User: This site poses a mixed chemical problem. The target, a dTTP/UTP pyrophosphatase from Verrucomicrobiales, offers a helix with small, greasy residues, flanked by acidic side chains and by loops with exposed backbone and an arginine. A binder must cover the greasy part without leaving the charges badly matched. The starting point is a 64-residue minibinder that uses two helices, here called helix 1 and helix 2.

Target sequence: MLILASQSPRRRDLLMREGVAFEVVVRPTDEVCDASMAPEALCALNASAKAEAVAAEYPDHVVIGADTLVFIDGMPLCKPEDMDDARRMLRTLSGRTHCVCTAVAVCMPGGERRDFAEKSYVTFLEMSDADIDRYLSTVHVLDKAGAYAMQEHSELIVASVEGDVDNVIGLPVTRLLEVLGQ
Starting binder: SSYNRRFYELLLPYAYRLYRRIIKLAKEPTDEEERERVEKLMRQFRMVMRYLDRLEEQIEREEQ

In silico complex, binder last:
Amino acid sequence: MLILASQSPRRRDLLMREGVAFEVVVRPTDEVCDASMAPEALCALNASAKAEAVAAEYPDHVVIGADTLVFIDGMPLCKPEDMDDARRMLRTLSGRTHCVCTAVAVCMPGGERRDFAEKSYVTFLEMSDADIDRYLSTVHVLDKAGAYAMQEHSELIVASVEGDVDNVIGLPVTRLLEVLGQ
Amino acid sequence: SSYNRRFYELLLPYAYRLYRRIIKLAKEPTDEEERERVEKLMRQFRMVMRYLDRLEEQIEREEQ
Repeated sequence: MLILASQSPRRRDLLMREGVAFEVVVRPTDEVCDASMAPEALCALNASAKAEAVAAEYPDHVVIGADTLVFIDGMPLCKPEDMDDARRMLRTLSGRTHCVCTAVAVCMPGGERRDFAEKSYVTFLEMSDADIDRYLSTVHVLDKAGAYAMQEHSELIVASVEGDVDNVIGLPVTRLLEVLGQ
Repeated sequence: SSYNRRFYELLLPYAYRLYRRIIKLAKEPTDEEERERVEKLMRQFRMVMRYLDRLEEQIEREEQ
């Protein structure tokens, strides 16, 4: 029996797309975004916290936590504070290649962990301020790392993706299913 | 695995830096806003320490 410990509709949809049976259970956790921490470690920390908060109440379930982080030049771009911060993030990413890391915490019954992290590389189109404003008027981004969503109007901002697109969306389901033995 | 050891090694120094920040700020508590900031850092510190415990447990499992 599988629990997804995530509020993300994108992660829910990815698991549903694969025909996986699961329940959604979420508990409040702090999320850390600190530029002084290595980005992958930050991502793994947040994913683990989400999974553990639920696994404590469901010791007989497999519990999946995830966190997705965007970083460029070794610096994380977390969820934007507001629309001005979102504009700043999109200007930072414009015309450049950045990394998207999703860490997945997998809490097995009995205390085993099968955690992993996946990286993809996304190259943005060159965007004017008008292009950025058009994108932001079309897609809600305040709950999204790096102020963008691959699943919504990516043709407005994305030139190319190297690696797993599902990882950029928010959950590398192919690798997750391999880890689960499915 | 290299996953667990890698993150243990990355996060341990970070935990020490958080601890030092908490002590420094707690030396001069002046108002409610500073107390709230210390409390937030304490929650983050406990979160990091809990994850370090989990990483250590998994490293021990791997070595059995």

How should statements about binding be read here?

Advisor: As predictions. The structures and the binding outcomes both come from a structure prediction model, and nothing was measured in a laboratory. Each candidate is compared with the incumbent, the best design so far.

User: Take a paired edit first: Arg17 to His on helix 1 and Arg61 to Leu near the end of helix 2. Does the binder need both arginines?

Advisor: This candidate ranks lower, so the starting design remains the incumbent. Binder Arg17 hydrogen-bonds to the backbone of target Ser36, while His17 makes only slight contact there. Arg61 hydrogen-bonds to the backbone of target Gly110 and rests on Gly111; Leu61 holds nothing steadily. A likely reason is lost polar contact, though the pair doesn't show which edit matters more.

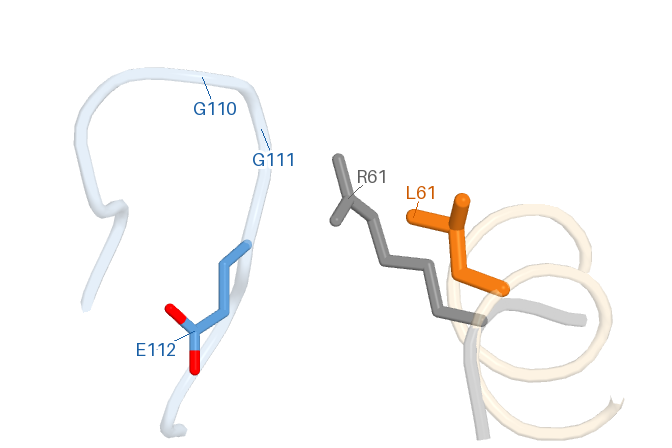
Arg61 to Leu near target Gly110, Gly111 and Glu112, with the old side chain gray, the new one orange and the target blue. Only one of the repeated predictions is pictured each time, with dashes for its possible hydrogen bonds; only those that persist from model to model count as bonds in the text.

User: Next, Tyr14 to His on helix 1 with Gln44 to Asp on helix 2. What happens when both change?

Advisor: Predicted binding weakens greatly, and the incumbent stays. Tyr14 hydrogen-bonds to target Asp34 and lies against Asp34 and Met37, while Gln44 touches target Val32. With the edits, the model no longer settles on a placement for the binder. Asp44 may be a poor fit because it brings negative charge to an area that already holds target Asp30 and Asp34, but the two edits can't be separated.

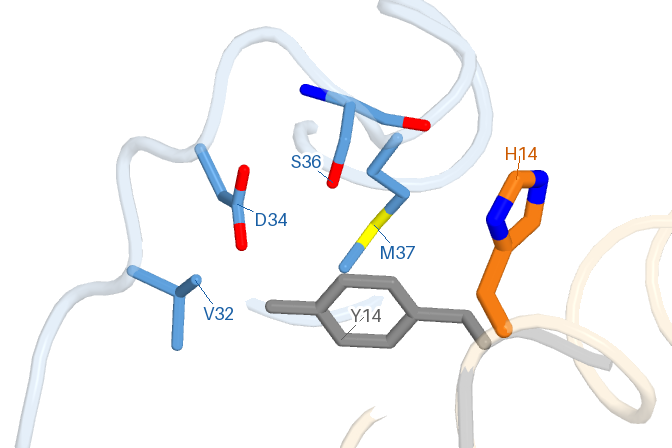
Tyr14 to His, laid onto the earlier design's pose, near target Val32, Asp34, Ser36 and Met37.

User: What if Arg61 becomes Lys instead, which keeps the positive charge?

Advisor: It still ranks lower than the incumbent, which is unchanged. Lys61 makes only light contact with target Gly111 and loses Arg61's hydrogen bond to the Gly110 backbone. Nearby, binder Gln58 loses its bond to the backbone of target Arg113, and binder Arg54 now sits close to that arginine, like charge near like. Charge alone, it seems, doesn't replace what Arg61 does.

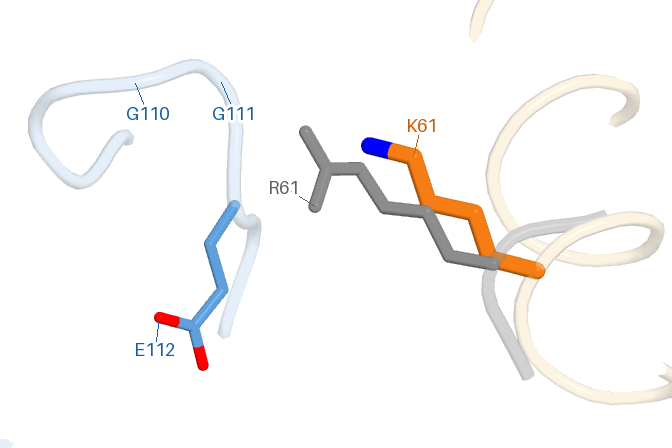
Arg61 to Lys near target Gly110, Gly111 and Glu112.

User: Now two helix 2 edits: Val48 to Ile, a slightly larger greasy residue, and Gln58 to Asp, a shorter and charged one.

Advisor: The candidate ranks far lower, and neither edit is kept. Ile48 still rests on target Leu45, just as Val48 does. Gln58 hydrogen-bonds to the backbone of target Gly111 and Arg113 and covers Glu112 and Arg113; Asp58 keeps only a faint touch on Arg113. Arg61 also loses its glycine contacts, and Met47 its contact with Val32. Asp58 is probably too short to do Gln58's work, though the pairing leaves some doubt.

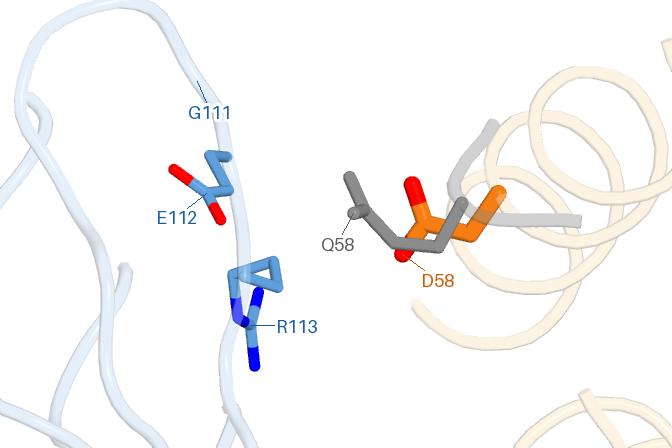
Gln58 to Asp near target Gly111, Glu112 and Arg113.

User: Consider neighbours on helix 2: Arg43 to Pro and Gln44 to Arg. Could a new arginine make up for the one removed?

Advisor: Apparently not: this pair is predicted to weaken binding severely, so the incumbent holds. Arg43 forms a salt bridge with target Asp30, and Pro43 merely grazes that residue. Arg44 does keep the contact with target Val32 and adds a salt bridge to Asp34. Proline tends to disrupt helices, which may outweigh the new bridge, but no candidate tests either edit alone.

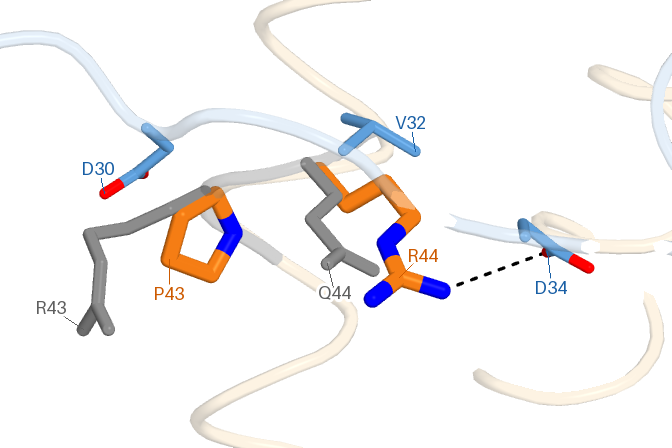
Arg43 to Pro and Gln44 to Arg near target Asp30, Val32 and Asp34.

User: Arg54, also on helix 2, could become Ile. That swaps a charge for a greasy side chain. Is that wise?

Advisor: It ranks higher, and Ile54 is carried forward into a new incumbent. Arg54 has a salt bridge with target Glu52, which Ile54 can't make, but binder Arg50 takes up a bridge to the same residue. Ile54 touches both Glu52 and target Arg113. One plausible gain is that a neutral side chain avoids placing a positive charge near Arg113.

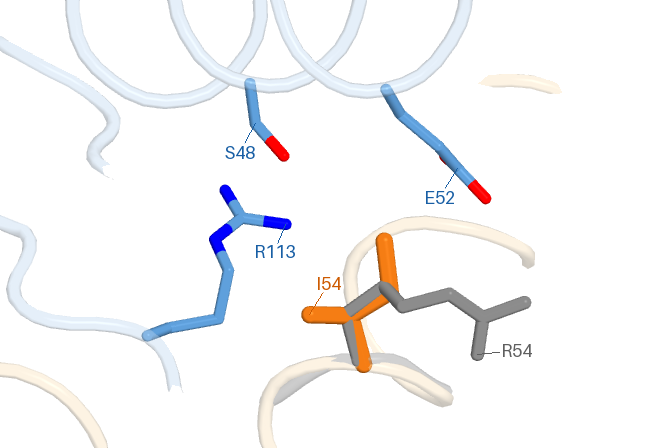
Arg54 to Ile near target Ser48, Glu52 and Arg113.

User: With Ile54 in place, what about Ile54 to Asp? A negative charge might attract target Arg113.

Advisor: The candidate ranks far lower, and Ile54 stays. Its contacts with target Glu52 and Arg113 are gone, since the model finds no dependable placement for the binder. Repulsion between Asp54 and Glu52 is a reasonable suspect.

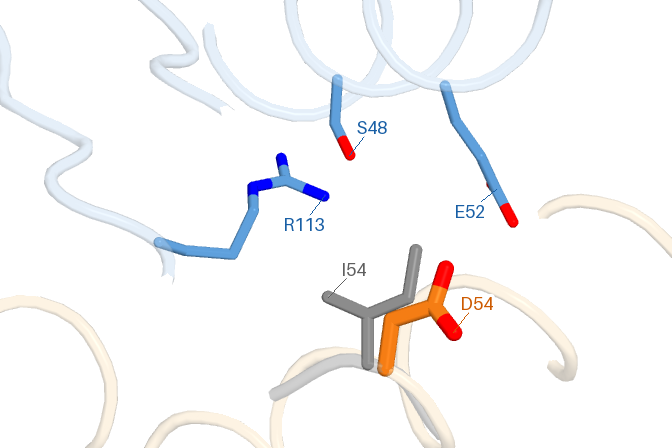
Ile54 to Asp, laid onto the earlier design's pose, near target Ser48, Glu52 and Arg113.

User: On helix 1, try Phe7 to Met and Leu11 to Met together. Do flexible side chains suit the greasy helix?

Advisor: This pair is predicted to strengthen binding, and both methionines join Ile54 in the incumbent. Phe7 covers target Glu40, Ala41 and Ala44; Met7 keeps Glu40 and Ala44. Leu11 touches target Met37 and Ala41, and Met11 reaches Leu45 as well. Flexible methionines may settle well against small, uneven residues, but the two edits share the credit.

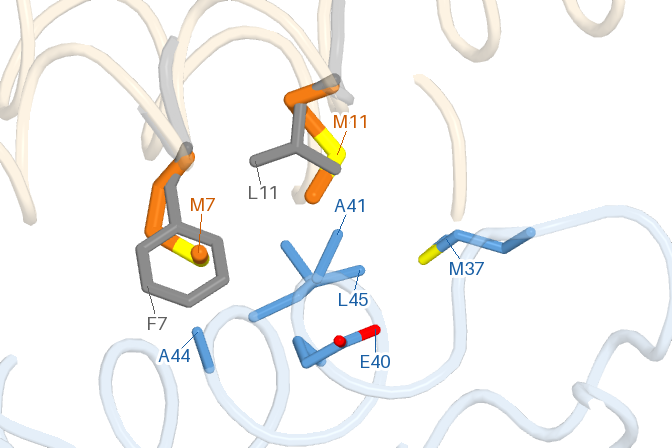
Phe7 to Met and Leu11 to Met near target Met37, Glu40, Ala41, Ala44 and Leu45.

User: Arg5 to Glu reverses a charge on helix 1. How much does that matter?

Advisor: Hardly at all: it ranks level with the incumbent and isn't adopted. Neither Arg5 nor Glu5 has a steady contact with the target, which fits the flat result.

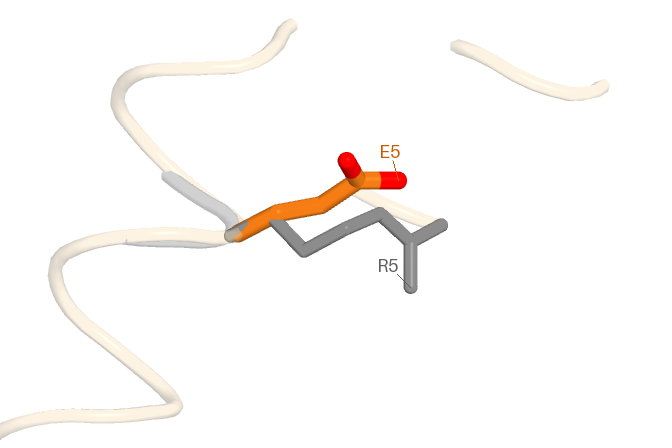
Arg5 to Glu, with no target residue close enough to be drawn.

User: Then Tyr3 to Phe, near the start of helix 1, together with Gln58 to Glu on helix 2. One loses a hydroxyl and the other gains a charge.

Advisor: No real change is predicted, so the incumbent keeps Tyr3 and Gln58. Phe3 touches the same target residues as Tyr3: Asp115, Phe116 and Ala117. Glu58 still covers target Glu112 and Arg113 and bonds to the Arg113 backbone, but gives up the bond to Gly111. Arg61 shifts from the glycines to Glu112.

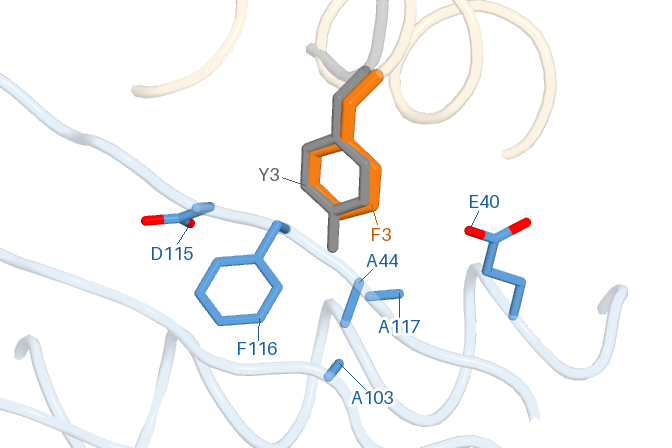
Tyr3 to Phe near target Glu40, Ala44, Ala103, Asp115, Phe116 and Ala117.

User: What if Gln58 takes the opposite charge, as Lys?

Advisor: That ranks lower, and Gln58 remains. Lys58 keeps a hydrogen bond to the Gly111 backbone and some contact with target Arg113, but loses the bond to Arg113's backbone and the contact with Glu112. Arg61 lets go of the glycines too. Positive charge beside Arg113 is a likely drawback.

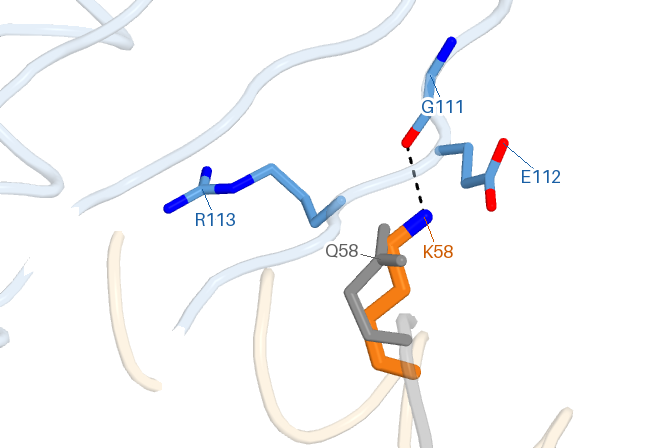
Gln58 to Lys near target Gly111, Glu112 and Arg113.

User: Leu10 to Glu puts a charge on helix 1 where a greasy residue was. Does the site object?

Advisor: It seems indifferent: the candidate ranks about equal, and Leu10 is retained. Both side chains rest on target Ala38 and Ala41. The carbon part of glutamate may be enough for so small a surface.

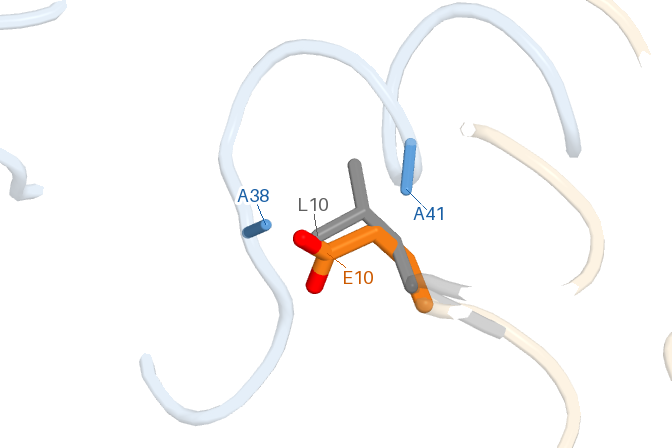
Leu10 to Glu near target Ala38 and Ala41.

User: And Tyr3 to Phe on its own?

Advisor: Again there is no meaningful shift, and Tyr3 stays. The contacts with target Asp115, Phe116 and Ala117 are all kept, so the aromatic ring appears to suffice without the hydroxyl.

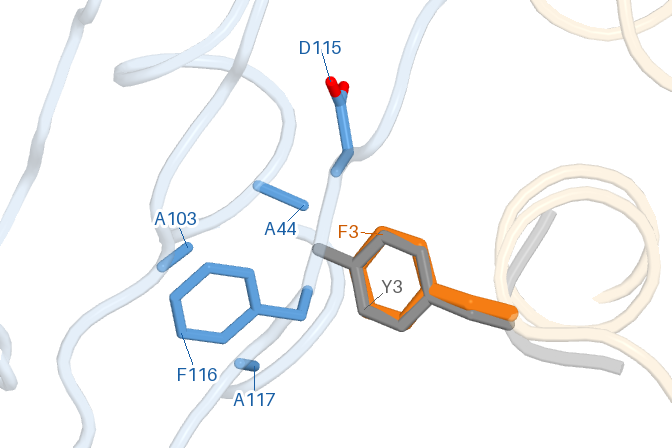
Tyr3 to Phe near target Ala44, Ala103, Asp115, Phe116 and Ala117.

User: Now Leu10 to Glu again, joined by Met47 to His in the middle of helix 2.

Advisor: Together they rank lower, and neither is adopted. Glu10 holds the same alanines as before. Met47 sits against target Asp30, Val32 and Leu45, whereas His47 loses Val32 and has only loose contact with Asp30, Leu45 and Ala49. As Glu10 alone is neutral, the drop points to His47, perhaps because it is more polar than methionine.

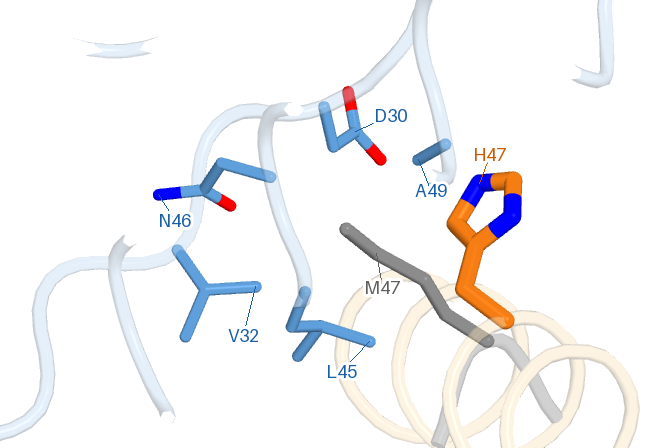
Met47 to His near target Asp30, Val32, Leu45, Asn46 and Ala49.

User: Keep Leu10 to Glu but pair it with Tyr14 to Phe. Is the tyrosine hydroxyl needed?

Advisor: Not by this prediction, which is level with the incumbent; neither edit is taken up. Phe14 loses the hydrogen bond to target Asp34 but still covers Asp34 and Met37, and adds Val32. Greasy contact may offset the missing bond.

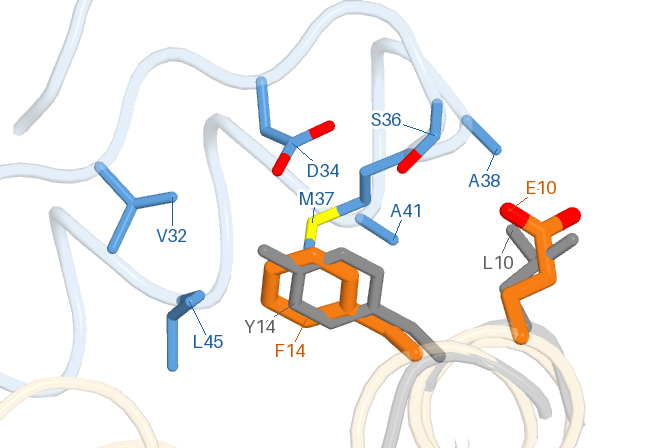
Tyr14 to Phe and Leu10 to Glu near target Val32, Asp34, Ser36, Met37, Ala38, Ala41 and Leu45.

User: On helix 2, consider Gln44 to Ala with Gln58 to Glu.

Advisor: This one ranks far lower, and the incumbent is untouched. The model loses a reliable placement, so the contacts of Gln44 with target Val32 and of Gln58 with the loop can't be traced. Glu58 was harmless alongside Phe3, which casts suspicion on Ala44, whose short side chain may reach too little.

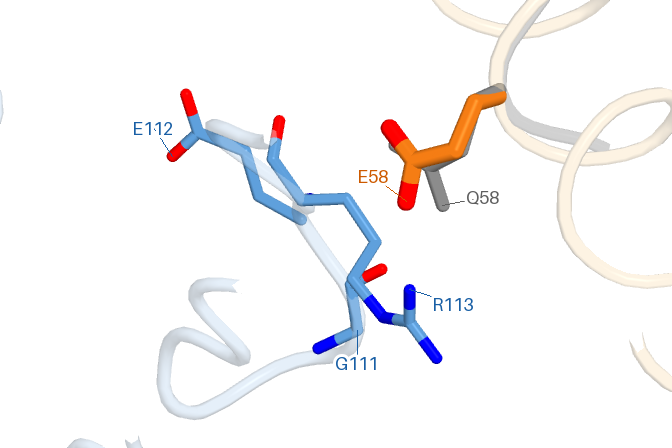
Gln58 to Glu, laid onto the earlier design's pose, near target Gly111, Glu112 and Arg113.

User: Does Gln58 to Glu alone settle that?

Advisor: It helps: the single edit ranks about the same as the incumbent, which keeps Gln58. Glu58 retains Glu112, Arg113 and the bond to Arg113's backbone, while Arg61 again trades the glycines for Glu112. The collapse of the previous pair therefore tracks with Ala44, though why one small contact should matter so much isn't clear from the contacts.

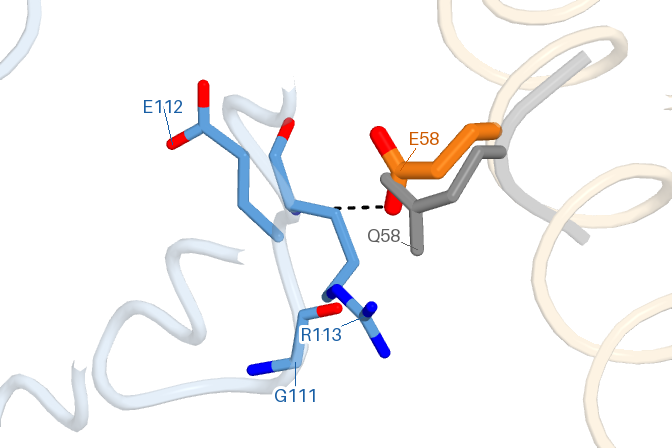
Gln58 to Glu near target Gly111, Glu112 and Arg113.

User: Which design stands at the end?

Advisor: The incumbent with Met7, Met11 and Ile54, which is predicted to bind far more strongly than the start.

Final binder: SSYNRRMYELMLPYAYRLYRRIIKLAKEPTDEEERERVEKLMRQFRMVMRYLDILEEQIEREEQ

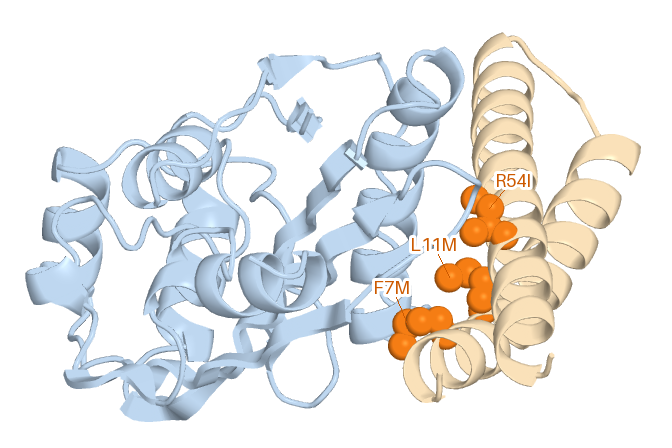
The whole final complex, target pale blue and binder pale orange, with the changed side chains Met7, Met11 and Ile54 as orange spheres.

User: So what does this target want from a binder?

Advisor: The predictions favor greasy side chains over the target's central helix: methionine at 7 and 11, tested only as a pair, and methionine rather than histidine at 47. Position 54 favors neutral isoleucine over arginine, and aspartate there is best avoided. Position 3 wants an aromatic ring, with or without a hydroxyl, and 14 accepts Tyr or Phe.

At the loop, position 58 suits Gln or Glu; Lys ranks lower, and Asp fared badly in a pair. Arg61 is preferred to Lys, and probably to Leu, yet its glycine contacts can be lost without harm when Glu58 is present. Gln44 looks worth keeping, since every pair that changed it ranked far lower. Arg43 and Arg17 are sensible to keep for their polar contacts, though neither was tested alone. Positions 5 and 10 tolerate glutamate, so they offer freedom rather than grip.